# Editing a minibinder against a DUF3577 protein

The target, a DUF3577 domain-containing protein from Burkholderiales: MNQAQQSQAQAFDLIIEGVGYLNRVRTVTPKKGPAYMACTINALMGRADAVEHVSIDCIVVGTIAKQAVRQLTEDVEAKRKVFIGFRAGDPKPDFYEFPDRETGEPKKGSGLKARLLQLTLAKVNGIKVDIPLVPRNSQPESAAGHAGHNDDGGVGSACGDESSRQREPAHA

The starting design, a 74-residue minibinder: NFPFSDNPREAIMYLVERARREGREGIIRFPFNSPDPEAVLRAAEELDREGRISLEGHARVRDVRELYILLPPQ

Predicted starting complex, target first:
Amino acid sequence: MNQAQQSQAQAFDLIIEGVGYLNRVRTVTPKKGPAYMACTINALMGRADAVEHVSIDCIVVGTIAKQAVRQLTEDVEAKRKVFIGFRAGDPKPDFYEFPDRETGEPKKGSGLKARLLQLTLAKVNGIKVDIPLVPRNSQPESAAGHAGHNDDGGVGSACGDESSRQREPAHA
Amino acid sequence: NFPFSDNPREAIMYLVERARREGREGIIRFPFNSPDPEAVLRAAEELDREGRISLEGHARVRDVRELYILLPPQ
Repeated sequence: MNQAQQSQAQAFDLIIEGVGYLNRVRTVTPKKGPAYMACTINALMGRADAVEHVSIDCIVVGTIAKQAVRQLTEDVEAKRKVFIGFRAGDPKPDFYEFPDRETGEPKKGSGLKARLLQLTLAKVNGIKVDIPLVPRNSQPESAAGHAGHNDDGGVGSACGDESSRQREPAHA
Repeated sequence: NFPFSDNPREAIMYLVERARREGREGIIRFPFNSPDPEAVLRAAEELDREGRISLEGHARVRDVRELYILLPPQ
């Protein structure tokens, strides 16, 4: 579980964990403050015979998580399938608008936005890839995926990371 | 042919004005798939300088220019 490392930043943790496909790795240049790394996770939910997806638009926090996402960026840009395990904090509703590909009419999408805390595994086109991981103690849970976190006190993402643009607009 | 493919200023204003009419508030993402994402950014910067939109940030993913535009309350 990620706990806030900032001395005054966060008293309560709300964490989601799962697996999904990494896409839309980008640098956001805000009007105010430093640039930050963002990405979208098309997270998997539901039953094996009725898989559902939710788009989670994330700011990437923590030095190790940034390194992991950066390492995978070339594969994402090459449109390879980048499958990841993840932990993310502070999930909130995310709303976005985009033009219909054929008519130009505004369409609305929704999903989650969150702070990406760490990647716990990665596969590119089904093949495991080594990524930077936070060292774990020898406890079995830690070997399975628990990580300590570096929280850079990230830029407030109130500027609305509200798009999930893959080769297809997202939702079923 | 849609005017938006050749006219990023009009595309941006169309989406922003529709979002305003629908009562959207706050910073909204507007991704634009464009063969020239830099032209989309230049158009957004011009519109911001003219006071027609409030451009709060931007990003790029390949052919997609993403604009973050503030829609003030009512």

The site centers on two stretches of the target, Arg24 to Lys31 and Asp94 to Lys108, both largely strand. The binder meets them mainly with its first helix and three strands. Every structure and outcome here is computed rather than measured, so the predicted effects on binding may be mistaken.

## R29K and Y68R

What happens when the binder's first strand trades arginine for lysine and its third trades tyrosine for arginine? The variant scores far below the starting design and cannot be placed reliably on the target.

Binder Arg29 originally forms a salt bridge with target Asp57, while Tyr68 hydrogen-bonds to target Arg26 and rests against Val28. A positive charge beside Arg26 may be unwelcome, but either edit could be responsible.

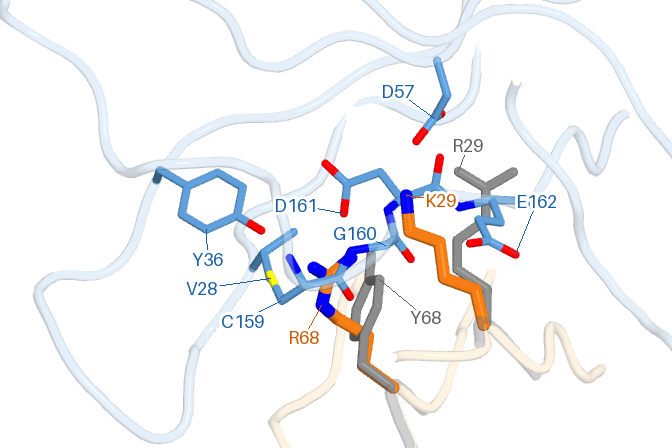
R29K and Y68R laid onto the earlier pose near target Val28, Tyr36 and Asp57, with old side chains gray, new ones orange and target residues blue. Here and below, any dashes link polar atoms that lie close in one sampled model; the text goes by what most predictions agree on, which may be fewer bonds.

## R65M

Does an uncharged methionine in the third strand make a difference? Predicted binding is improved, and this variant becomes the working design.

Neither side chain keeps a lasting contact with the target. The binder settles differently, but direct contacts do not explain the gain.

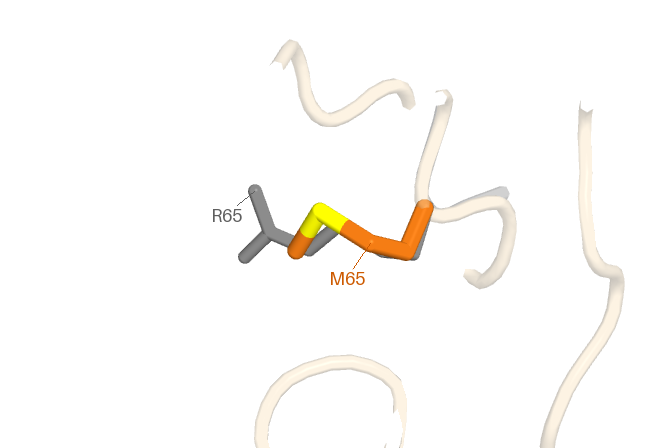
R65M, with no target residue close enough to draw.

## V61D

How does an acid fare in the second strand? Predicted binding is essentially unchanged, so Val61 stays.

Like valine, Asp61 lies against target Arg26, and it adds a salt bridge to target Arg24. The cost of taking a charge out of water may cancel that benefit.

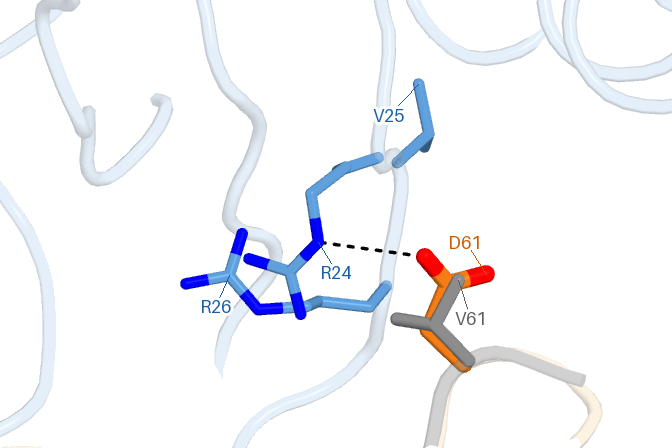
V61D beside target Arg24, Val25 and Arg26.

## Y14R

What if a tyrosine in the first helix becomes arginine? The predicted effect is positive, and Y14R joins the working design.

Binder Tyr14 leans on target Pro106, whereas Arg14 forms a salt bridge with Glu105. The binder repositions, and its Leu15 meets target Phe98. That contact also appears with V61D, without benefit, so arginine's fit to this acidic stretch is the likelier explanation.

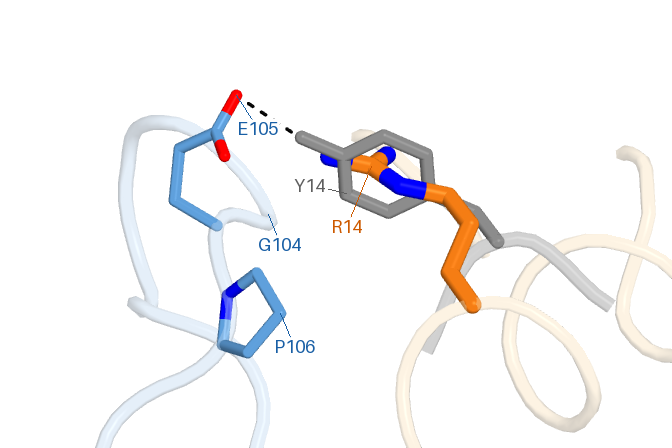
Y14R beside target Gly104, Glu105 and Pro106.

## R24F

What does an aromatic ring do in the loop after that helix? This variant scores below the working design.

Binder Arg24 touches target Phe95 and pairs with Glu97, although it sits near the positive Lys108. Phenylalanine contacts Glu97 and Lys108 but offers no charge, suggesting that the salt bridge outweighs the repulsion.

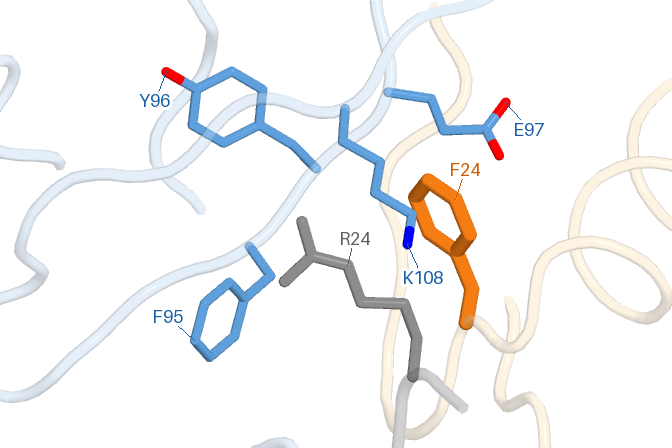
R24F among target Phe95, Tyr96, Glu97 and Lys108.

## A19S and F30K

What follows from a serine in the helix and a lysine in the first strand? Predicted binding is sharply reduced.

Binder residue 19 only grazes target Glu97, before and after. Phe30 lies against that glutamate, and Lys30 forms a salt bridge with it, but the binder moves and its Leu15 leaves target Phe98 and Pro99. Lost nonpolar packing may matter more than the new bridge, though the edits are not tested separately.

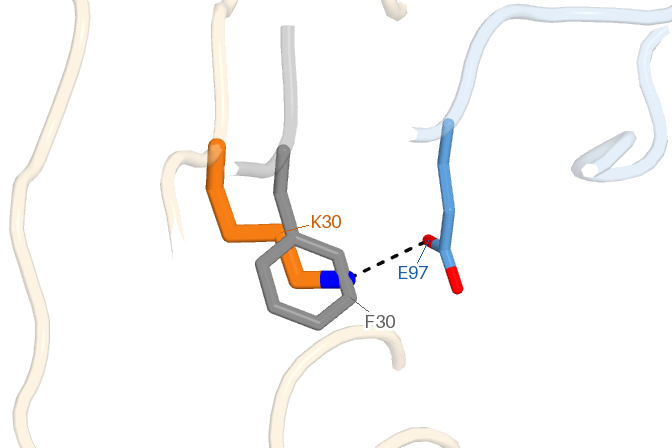
F30K beside target Glu97.

## R18I and H58E

How about isoleucine in the helix together with glutamate in the second strand? The predicted effect is strongly negative.

Binder Ile18 touches target Pro106 just as arginine does. Glu58 keeps histidine's backbone hydrogen bond to target Thr29 but no longer packs against that residue. Contacts with the target's C-terminal tail also disappear, and the blame cannot be assigned to one edit.

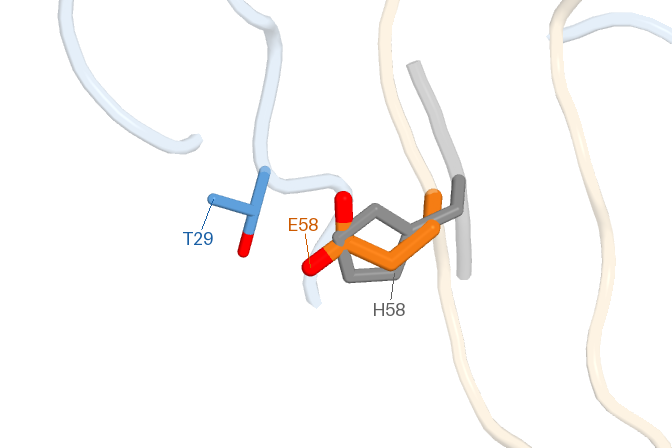
H58E beside target Thr29.

## P3R

Does swapping proline for arginine near the binder's N-terminus matter? Predicted binding is reduced.

Pro3 rests against target Glu102. Despite its opposite charge, Arg3 finds no stable partner there, perhaps because the loop needs proline's rigidity to stay in place.

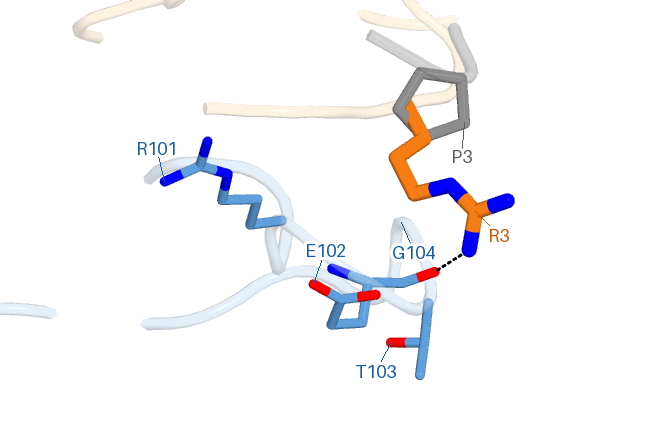
P3R near target Arg101, Glu102, Thr103 and Gly104.

## N1Q and Y68F

What comes of lengthening the first side chain and removing a hydroxyl from the third strand? The variant scores about level with the working design, and neither edit is kept.

Binder residue 1 only brushes target Arg101 in either form. Phe68 loses tyrosine's hydrogen bond to target Arg26 and its contacts with Val155 and Ala158, yet still covers Val28. The ring therefore seems more useful than the hydroxyl.

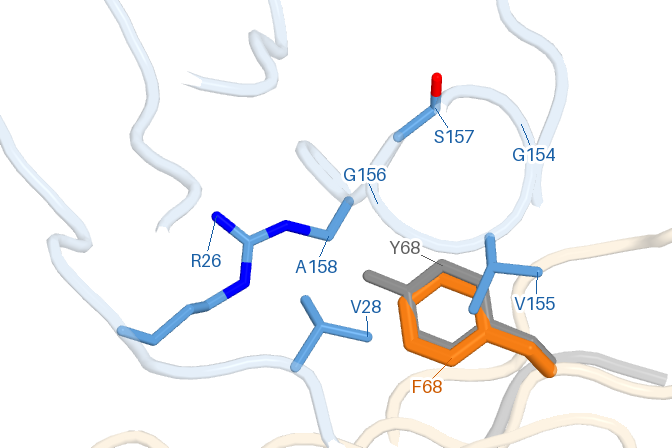
Y68F with target Arg26, Val28 and the stretch from Gly154 to Ala158.

## H58S

How does a small serine compare with histidine in the second strand? It scores below the working design.

The backbone hydrogen bond to target Thr29 survives, but the packing against it is lost, as with glutamate. Since this edit comes alone, it is better evidence that histidine's ring contributes.

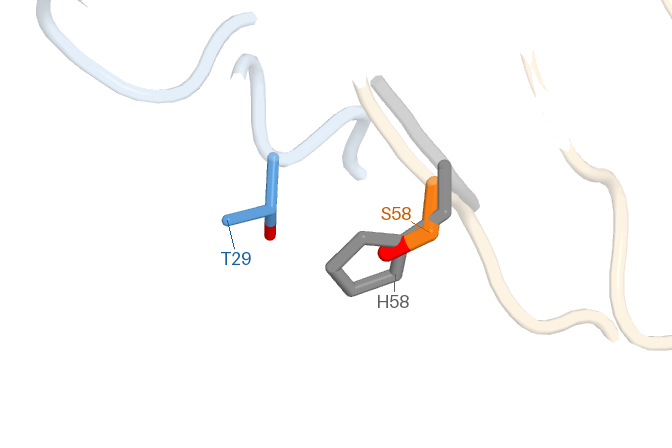
H58S beside target Thr29.

## V64R

What happens when a third-strand valine becomes arginine? Predicted binding is greatly reduced.

Binder Val64 touches target Glu162, but Arg64 ends up near the positive target Arg24. Repulsion may explain why the binder shifts, with its Leu15 losing target Phe98, Pro99 and Pro106.

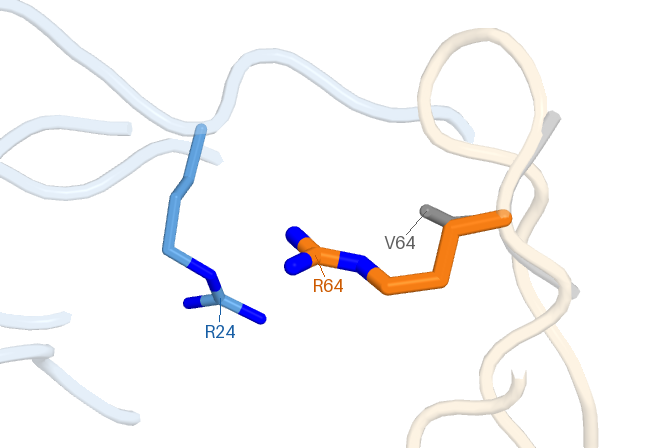
V64R near target Arg24, with the old binder laid onto the new pose.

## R24L and F32M

What about leucine in the loop after the helix, plus methionine in the first strand? The predicted effect is negative.

Binder Leu24 touches target Glu97 without a salt bridge, echoing R24F. Met32 gives up phenylalanine's contact with target Pro99, and Leu15 slips off Phe98 and Pro99 as the binder moves. Either edit could account for the decline.

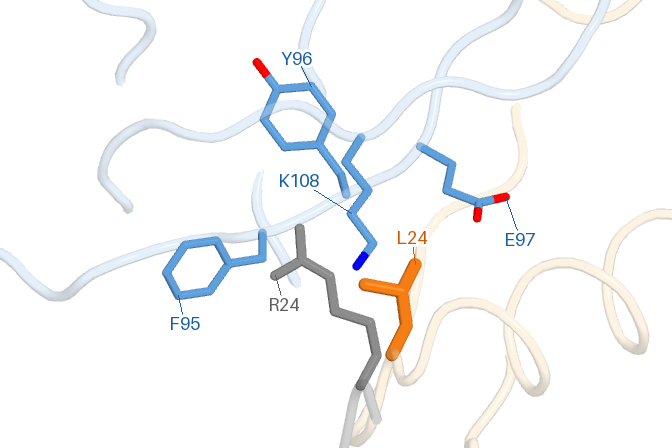
R24L among target Phe95, Tyr96, Glu97 and Lys108.

## H58Y and R62D

How does tyrosine in the second strand fare alongside a charge reversal in the next loop? Predicted binding is about unchanged, and the working design stays as it is.

Binder Tyr58 preserves both the backbone bond and the packing at target Thr29, consistent with a preference for a ring. Asp62 turns an unfavorable approach to target Lys79 into a salt bridge, yet the pair brings no net gain.

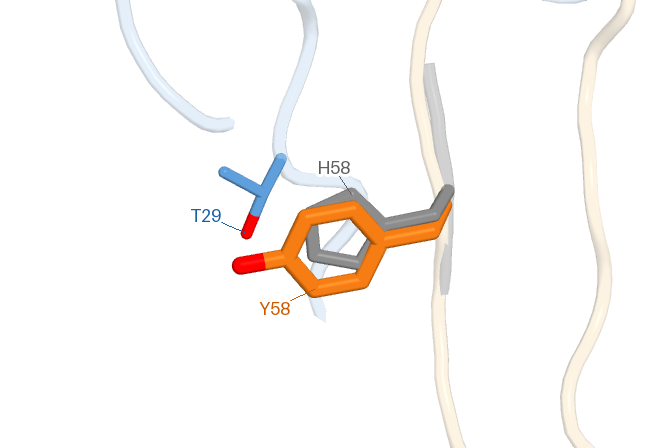
H58Y beside target Thr29.

## R14H and A59L

What if the helix takes a histidine and the second strand a leucine? The variant scores far below the working design, with no dependable placement on the target.

Histidine is shorter than binder Arg14 and mostly neutral, so it is a poor substitute in the bridge to target Glu105. Ala59 nestles against target Arg26 and Val28, where leucine may not fit. Both explanations remain possible.

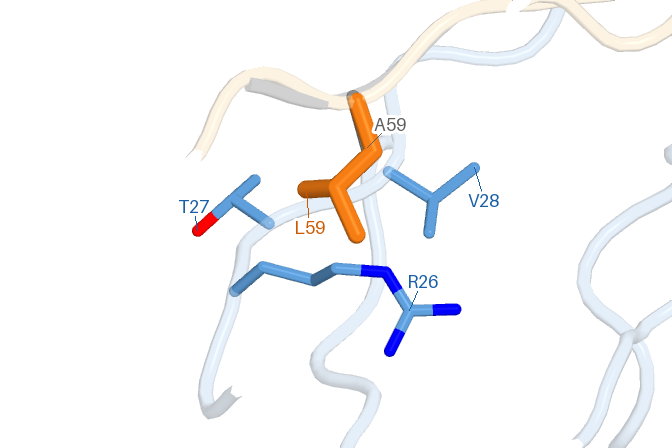
A59L laid onto the earlier pose beside target Arg26, Thr27 and Val28.

## P31N and I53L

What results from replacing a first-strand proline with asparagine and a loop isoleucine with leucine? Predicted binding is improved, and both edits are carried forward.

Binder Pro31 touches target Phe98, whereas Asn31 makes a backbone hydrogen bond with Glu97. Proline lacks a backbone NH, so replacing it plausibly lets the strands pair better. Binder Arg29 also regains its bridge to target Asp57. Residue 53 stays out of regular contact, though an indirect contribution cannot be excluded.

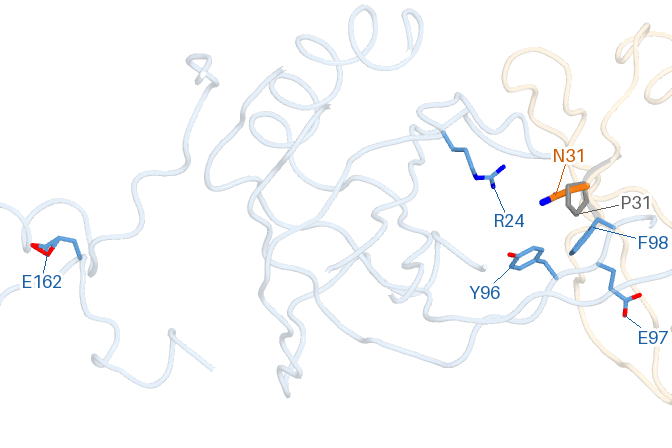
P31N with target Arg24, Tyr96, Glu97, Phe98 and Glu162.

## The final design

The best design combines Y14R, P31N, I53L and R65M: NFPFSDNPREAIMRLVERARREGREGIIRFNFNSPDPEAVLRAAEELDREGRLSLEGHARVRDVMELYILLPPQ

It scores far above the starting design, and its interface is predicted with confidence.

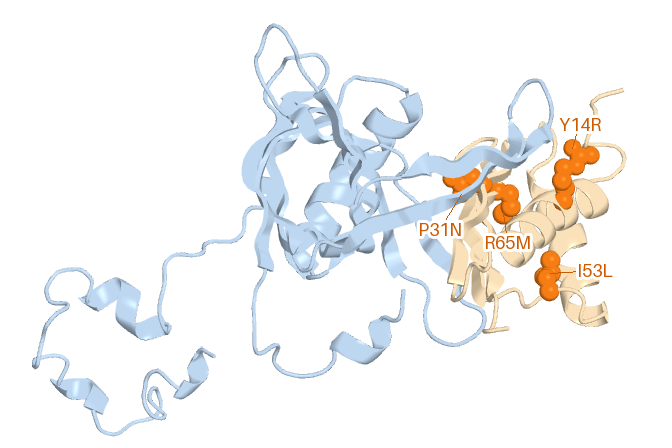
The final complex, with the target pale blue, the binder pale orange and the changed side chains as orange spheres.

## What this target wants

The predictions favor backbone pairing along both target stretches: binder residues 56 and 58 with target Lys31 and Thr29, and binder residues 29 and 31 with target Glu97. A ring suits position 58, and position 31 seems better without proline.

They also favor arginine at binder 24, facing target Glu97, and at binder 14, which ends up hydrogen-bonded to the backbone of target Gly104 and lying against Pro106. Binder Arg29 bridges to target Asp57 and Asp94, and binder Glu66 to target Arg24 and Arg26, though neither is tested alone. Nonpolar packing comes from binder Leu15, Phe30 and Phe32 around target Glu97 to Pro99, and from a small Ala59 and an aromatic residue 68 over target Val28.

The models suggest avoiding added positive charge near the target's Arg24 and Arg26, removing binder Pro3, or displacing binder Leu15. An extra salt bridge does not by itself ensure better predicted binding.